Designing a minibinder against a Dioscorea protease inhibitor

The binder covers a patch of strands, loops and a short helix on a subtilisin-chymotrypsin inhibitor WSCI-like protein from Dioscorea. Methionines and phenylalanines make part of this surface oily, while other parts are polar or charged.

Target: MKQFSEGNSPRMSICQACGRERQCAYSERKEWPELLGVDALEAKATIERTNKWVEVILMPCYSLDASATMNCCCNRVFLFVTDLKNGKVCKVPVVG

Starting binder, 93 residues: GEEEKERNELFKIIIEAMKNKGDELKKFLEELIEDDSLSKEDKDFALIIKTFAELWEKNGKEDSEEDLKSILSFYFPKVIKSFLSLLKKKFNQ

The predicted pose of the binder on its target:
């Protein structure tokens, strides 16, 4: 039985692979179209507040030009920003 | 290809450093973040890897190699080559 508070998220570190058609088995929101162009720190806070299952990983917008093969993780949001310190969101954040 | 080999080699060095020399890795990356002779891309990459190492430790050092592979797949070959050279000099010799 846990001795600690119940505030822990179910997955903290390991990719929870998406199901078929990129489904994730929780009801929290998985897409934030309204965050496009929003300050990076504000957007990160909004994502964390509205989805307790995810870790938000900041990436620079120029990294989107690279060819990438990515898995899908239900506990991850890549947040693409124009600058890692003082940037704005350049791509609609999505779980994956 | 040659680019994939370089990414795989860099991946292995970062994972080994995180597992065996985590504090040394984070200290070295912080030095790179503050090194104004490096390109913005190199300094950004240093910050991303340092943040990943910190998150990995916070989460109990559990398997998160897929996230590192995903991060490395976003970067252009010249950043991978630059970091491979820097980390090999620091940790392999």
């Amino acid at each position: 039985m846990k001795q600690f508070s119940e505030g822990n998220s179910p997955r903290m570190s390991i990719c929870q692979a998406c199901g078929r058609e990129r489904q994730c088995a929780y009801s929290e929101r998985k897409e934030w179209p309204e965050l496009l162009g929003v300050d990076a720190l504000e957007a990160k806070a909004t994502i964390e507040r509205t989805n307790k299952w995810v870790e938000v990983i900041l990436m620079p917008c120029y990294s989107l030009d690279a060819s990438a093969t990515m898995n899908c993780c239900c506990n991850r949001v890549f947040l693409f920003v124009t600058d890692l310190k003082n940037g704005k969101v350049c791509k609609v954040p999505v779980v994956g | 290809g040659e680019e994939e080999k370089e990414r795989n080699e860099l991946f292995k060095i970062i994972i080994e450093a995180m597992k065996n020399k985590g504090d040394e890795l984070k200290k070295f990356l912080e030095e790179l973040i503050e090194d104004d002779s490096l390109s913005k891309e190199d300094k950004d990459f240093a910050l991303i890897i340092k943040t990943f190492a910190e998150l990995w430790e916070k989460n109990g050092k559990e398997d998160s190699e897929e996230d590192l592979k995903s991060i490395l797949s976003f970067y252009f070959p010249k950043v991978i080559k630059s970091f491979l050279s820097l980390l090999k000099k620091k940790f392999n010799q």

The binder makes contact mainly through helices 3 and 4 and nearby loops. Every structure here is a prediction, and each sequence change is judged by computation rather than measurement. Each mutant is built on the running best, initially the starting binder. Residues belong to the binder unless assigned to the target.

1. E41 rests on target Y62, N59 touches target M12, and D67 forms a salt bridge with target R76. With E41K, N59K and D67N, does predicted binding match, exceed or fall short of the starting binder's? It exceeds it, and this mutant becomes the running best. K41 keeps its contact and K59 grazes target E55. N67 hydrogen-bonds to that glutamate and packs against target I57. Removing an acid near E55 may help, though no substitution is isolated.

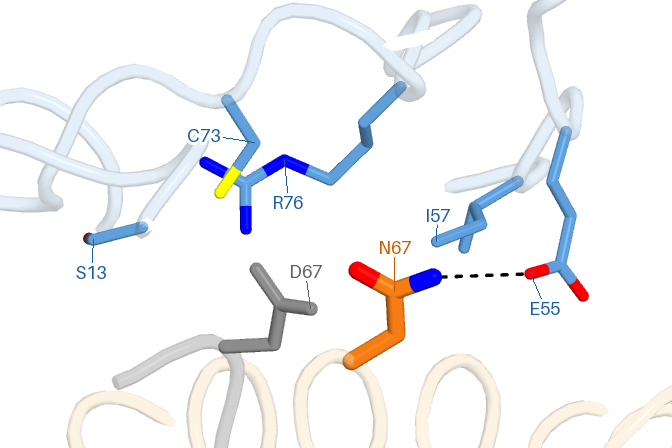
D67N near target E55, I57 and R76, with the old side chain gray, the new one orange and target residues blue. Each close-up shows one of several predicted models, with close polar atoms joined by dashes; the discussion ignores those that don't recur across predictions.

2. E34 grazes target K85, D44 hydrogen-bonds to target Y62, and F74 lies against target M59 and M70. Do E34F, D44N and F74I improve predicted binding? No, they make it far worse. No reliable complex emerges, so the cause is unclear.

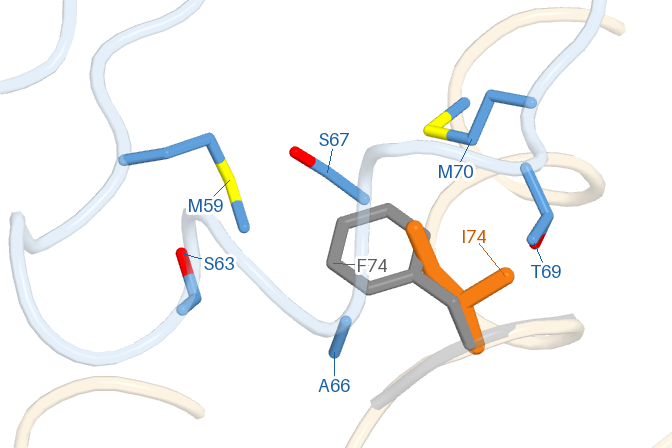
F74I overlaid on the earlier pose, with target M59 and M70.

3. Loop residue D63 only brushes target E55 and N75. Where does D63N land relative to the running best? On par in the prediction, and it is not kept. The amide hydrogen-bonds to target N75 while F74 loses target A66, apparently with little net effect.

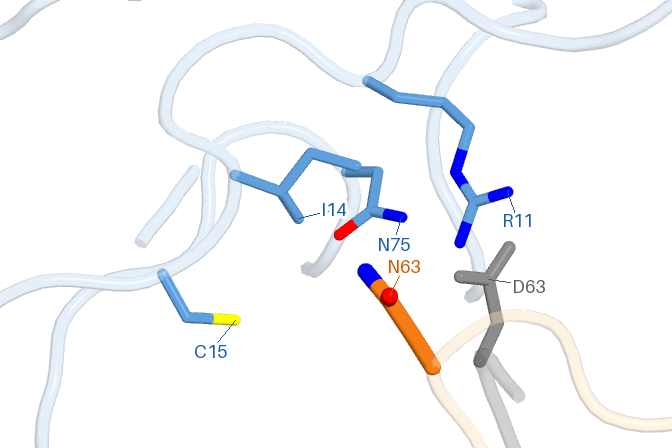
D63N beside target C15 and N75.

4. L47 rests on target L84 and K85, E62 has no lasting partner, and I71 touches target M59. Would you expect L47A, E62Q and I71Q to give a stronger or weaker binder? Much weaker, as modelled. The binder finds no dependable placement, perhaps because two hydrophobic contacts are disturbed together.

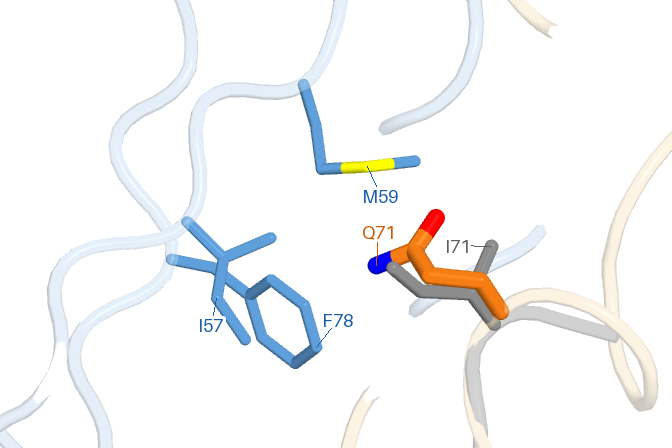
I71Q overlaid on the earlier pose, with target I57, M59 and F78.

5. D44 meets target Y62 and L84, E62 is free, and F74 covers target M59 and M70. Would the binder bind better or worse after D44P, E62L and F74I? Far worse, by prediction, with no trustworthy pose. Proline may disrupt helix 3, but F74I also appears in mutant 2 and remains a suspect.

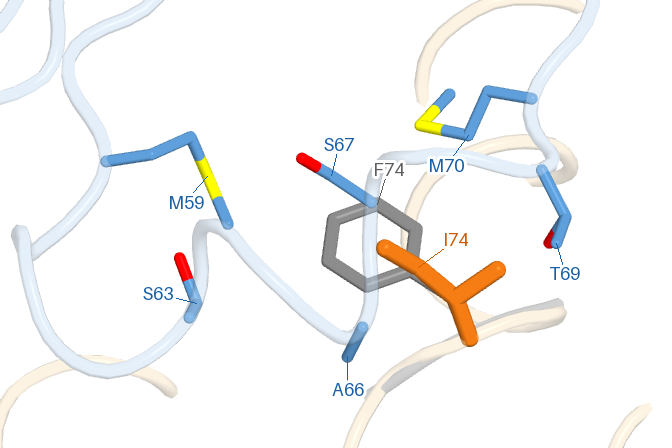
F74I placed on the earlier pose, near target M59, A66 and M70.

6. I33 brushes target K85, L47 lies on target L84 and K85, and F76 touches target Y62. Do I33D, L47E and F76W make a better binder? No, a worse one in the model. D33 pairs with target K85, E47 keeps only target L84, and W76 moves to target D65. Y75 loses a hydrogen bond to target Y62. The new salt bridge seemingly cannot offset the losses.

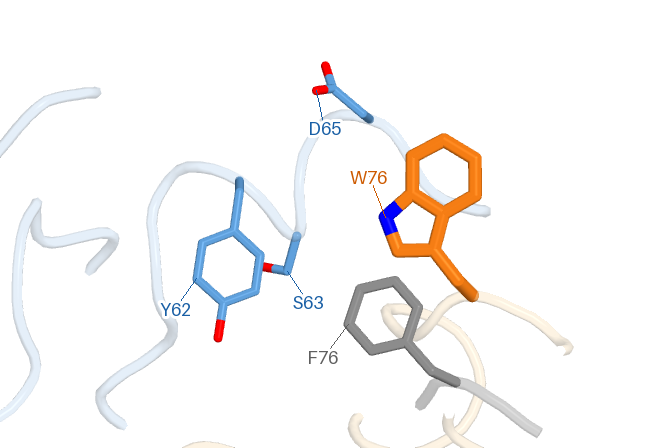
F76W near target Y62, S63 and D65.

7. K59, in a loop, just reaches target E55. Does K59S retain, exceed or fall short of the running best's predicted binding? It falls far short. Serine finds no stable partner and the binder shifts. Lost charge attraction may contribute, but so faint a contact hardly explains the drop.

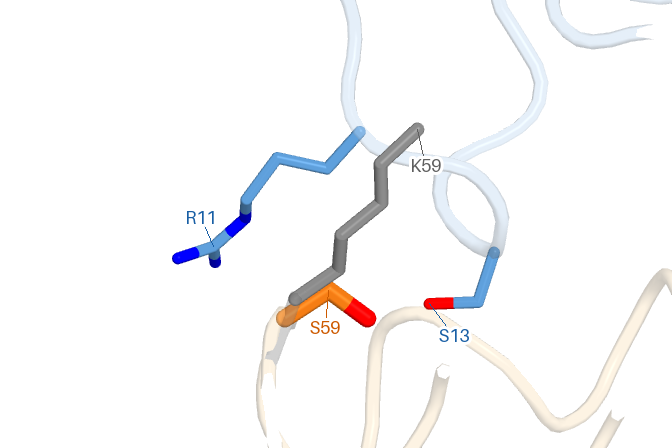
K59S with the old binder laid onto the new pose, near target R11 and S13.

8. I71, on helix 4, packs against target M59. Does I71Y improve modelled binding? No, it makes it much worse. Tyrosine still touches that methionine, but the pose moves, and I48 and Y75 both lose hold of it. The ring is probably too bulky.

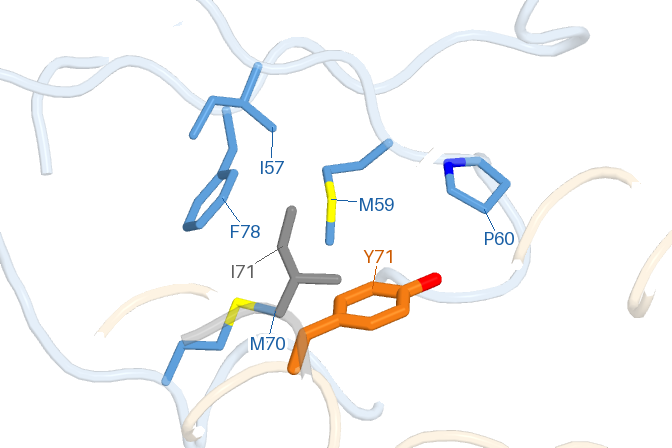
I71Y among target I57, M59 and F78.

9. L47 touches target L84 and K85, D63 grazes target N75, and F74 covers target M59 and M70. Where does a mutant with L47F, D63N and F74K land? Far below the running best in the prediction. F47 keeps only target L84, N63 meets target C15, and K74 leaves both methionines for target A66 and T69. A charge likely suits that oily site poorly, although L47F could share responsibility.

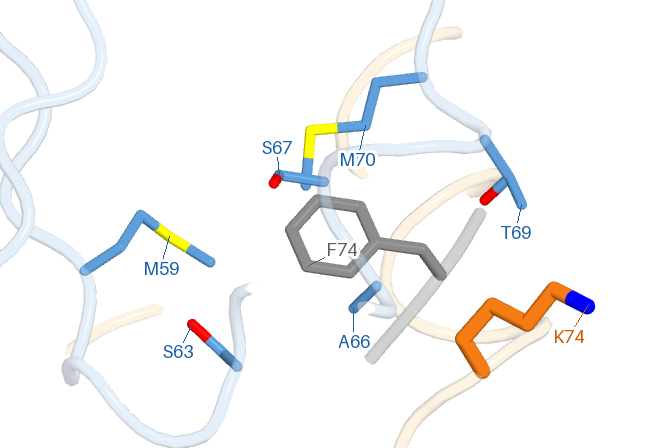
F74K near target M59, A66, T69 and M70.

10. I48 packs against target M59 and L84, D63 skims target N75, and K69 has no regular partner. Would you call the result of I48V, D63N and K69E stronger or weaker? Stronger, as computed, and all three carry forward. V48 keeps both contacts, and N63 engages target C15 and N75. E69 and the backbone of E66 hydrogen-bond to target N71. Since D63N alone was neutral, the other two substitutions are likelier contributors.

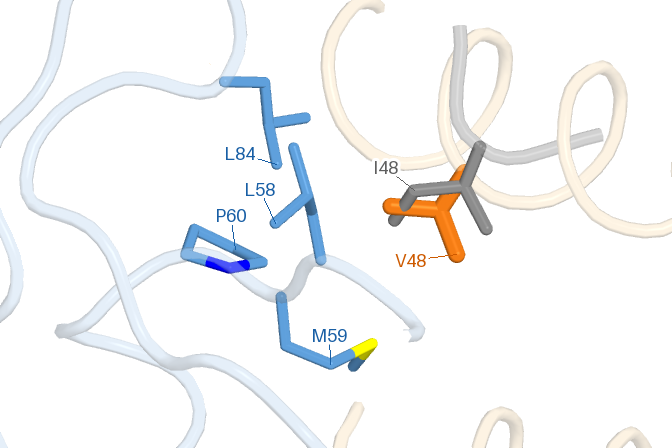
I48V between target M59 and L84.

11. K40 forms a salt bridge with target D83, E62 is unengaged, and I71 touches target M59. Is binding better or worse after K40R, E62F and I71V? Far worse, the model suggests. R40 keeps the bridge, F62 finds no partner, and V71 adds target F78, while V48 loses target M59. Looser packing around that methionine may be part of the cause.

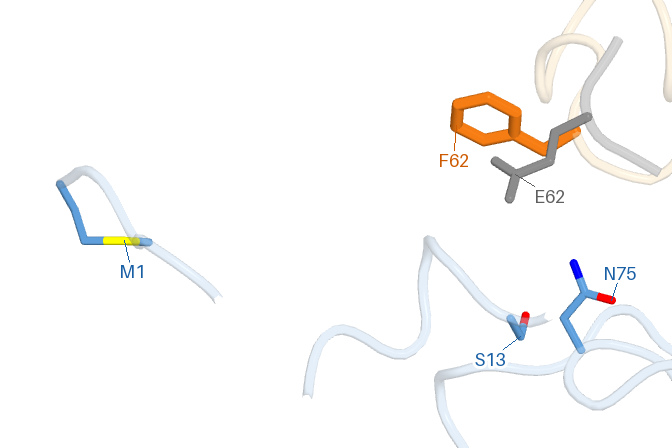
E62F with target M1, S13 and N75.

12. N67 now rests on target I57 and hydrogen-bonds to target R76. Does N67E make this a better binder? No, a much worse one by prediction. The new acid sits close to target E55, and repulsion probably outweighs the salt bridge K59 gains with that residue. This fits the gain when D67 was replaced in mutant 1.

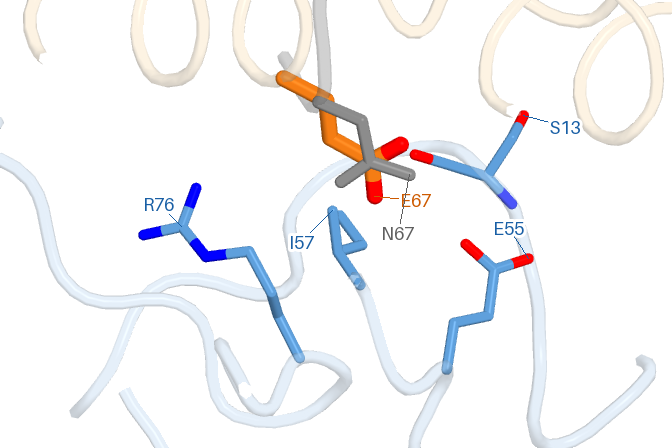
N67E near target E55, I57 and R76.

13. I33, on helix 2, makes glancing contact with target K85. Does I33M retain, exceed or fall short of the current predicted binding? It retains it, and the running best is unchanged. Methionine makes no lasting contact, suggesting that this position contributes little.

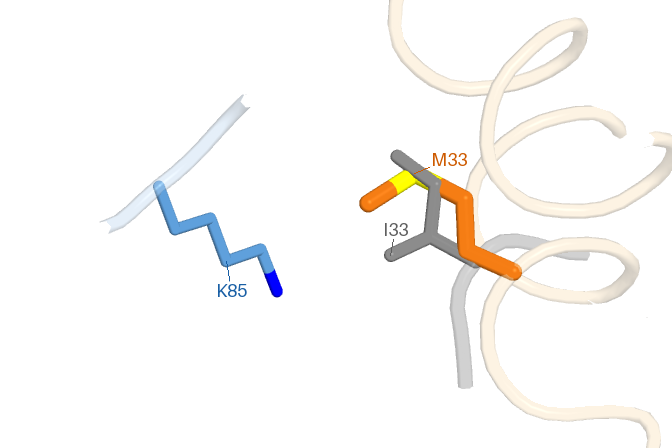
I33M beside target K85.

14. D44 hydrogen-bonds to target Y62, E62 lacks a partner, and N63 meets target C15 and N75. Do D44V, E62Y and N63S improve predicted binding? No, they worsen it greatly, leaving no credible pose. All three mutants that replace D44 end this way, which hints that its hydrogen bond matters, though none changes it alone.

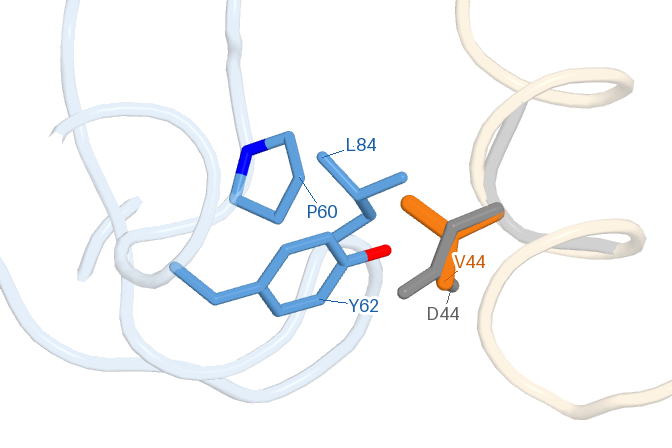
D44V overlaid on the earlier pose, with target P60, Y62 and L84.

15. I71 sits against target M59. Where does I71V alone land relative to the running best? Below it in the prediction. Valine keeps that contact and adds target F78, so the contacts do not explain the loss. With tyrosine also unfavorable, the site seems to fit isoleucine closely.

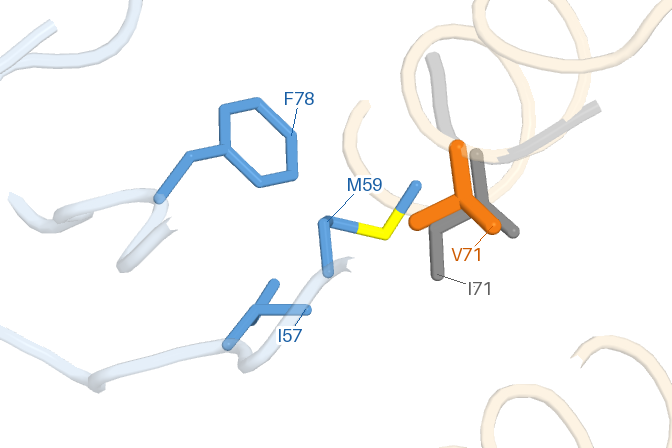
I71V among target I57, M59 and F78.

16. F74, on helix 4, nestles among target M59, S63, M70, F78 and F80. Would F74L give a stronger or weaker binder? Neither; predicted binding is comparable, and F74 stays. Leucine loses only the serine contact, so hydrophobic bulk appears to matter more than an aromatic ring.

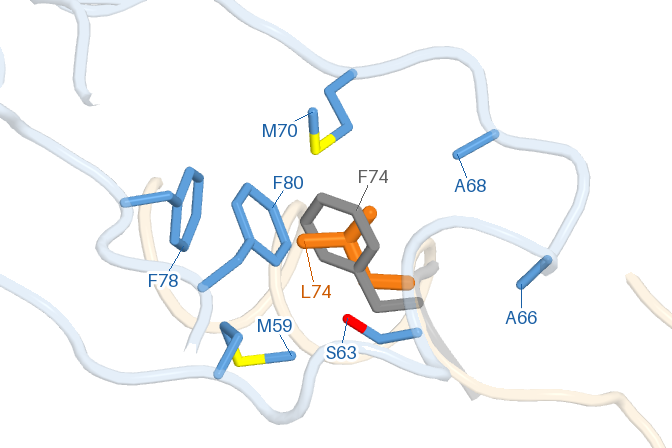
F74L among target M59, M70, F78 and F80.

17. S70, on helix 4, hydrogen-bonds to target N71 and touches target F78. Would the binder bind better or worse after S70A? Better, according to the model, and this becomes the running best. Alanine gives up the hydrogen bond but packs against target M70 and F78. A methyl group probably suits these oily neighbors, and alanine also favors helices.

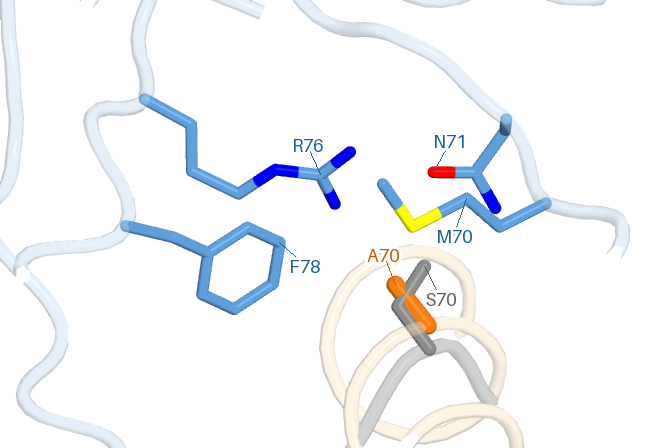
S70A near target M70, N71 and F78.

18. E66 touches target C15 and, like E69, hydrogen-bonds to target N71, while S73 skims the target loop around A68. Do E66D, E69N and S73T make a better binder? No, a worse one, as computed. D66 moves to target C18, N69 loses its partner, and T73 still only skims. Losing both bonds to target N71 is a plausible cause.

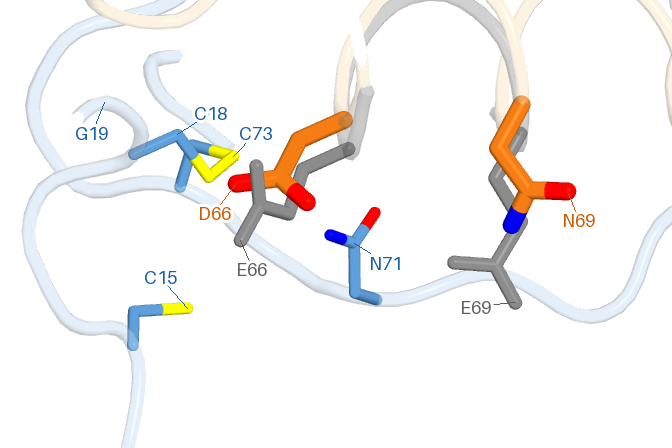
E66D and E69N near target C15, C18 and N71.

19. K41 rests on target Y62, L47 on target L84 and K85, and E69 hydrogen-bonds to target N71. With K41E, L47E and E69K, does predicted binding match, exceed or fall short of the running best? It falls far short. E41 keeps its contact and E47 gains a salt bridge to target K85, but K69 only grazes target N71. The lost hydrogen bond and an acid beside target L84 may both cost.

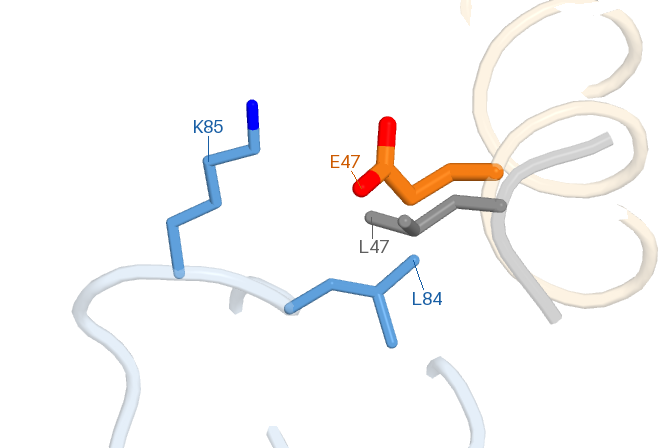
L47E beside target L84 and K85.

The overall best is mutant 17, carrying E41K, I48V, N59K, D63N, D67N, K69E and S70A. Its modelled interface is confident, and it is predicted to bind far better than the starting design.

Final binder: GEEEKERNELFKIIIEAMKNKGDELKKFLEELIEDDSLSKKDKDFALVIKTFAELWEKKGKENSEENLEAILSFYFPKVIKSFLSLLKKKFNQ

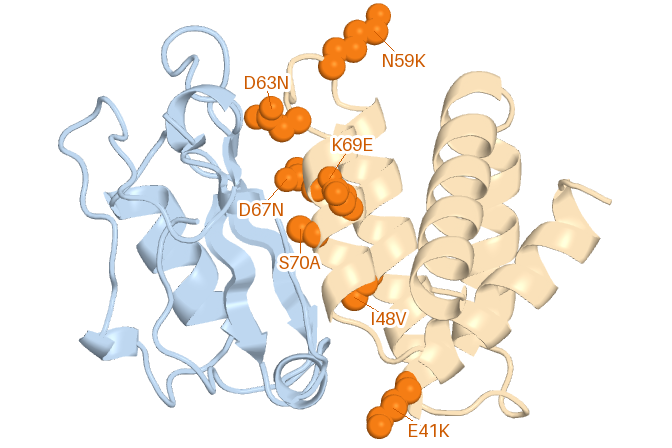
The final complex, with the target pale blue, the binder pale orange and side chains that differ from the start as orange spheres.

The predictions favor a closely fitted hydrophobic center over target M59, M70 and F78: alanine at binder position 70, isoleucine at 71, and phenylalanine or leucine at 74. Near target E55 they favor a neutral amide at 67 and lysine at 59. Less certainly, because these positions change only in groups, they favor glutamates at 66 and 69 facing target N71, aspartate at 44 for target Y62, and aliphatic residues at 47 and 48 against target L84.

They disfavor an acid at 67, serine at 59, tyrosine or valine at 71, and probably a charge at 47 or 74. An added salt bridge at the edge does not, in these models, make up for losses elsewhere.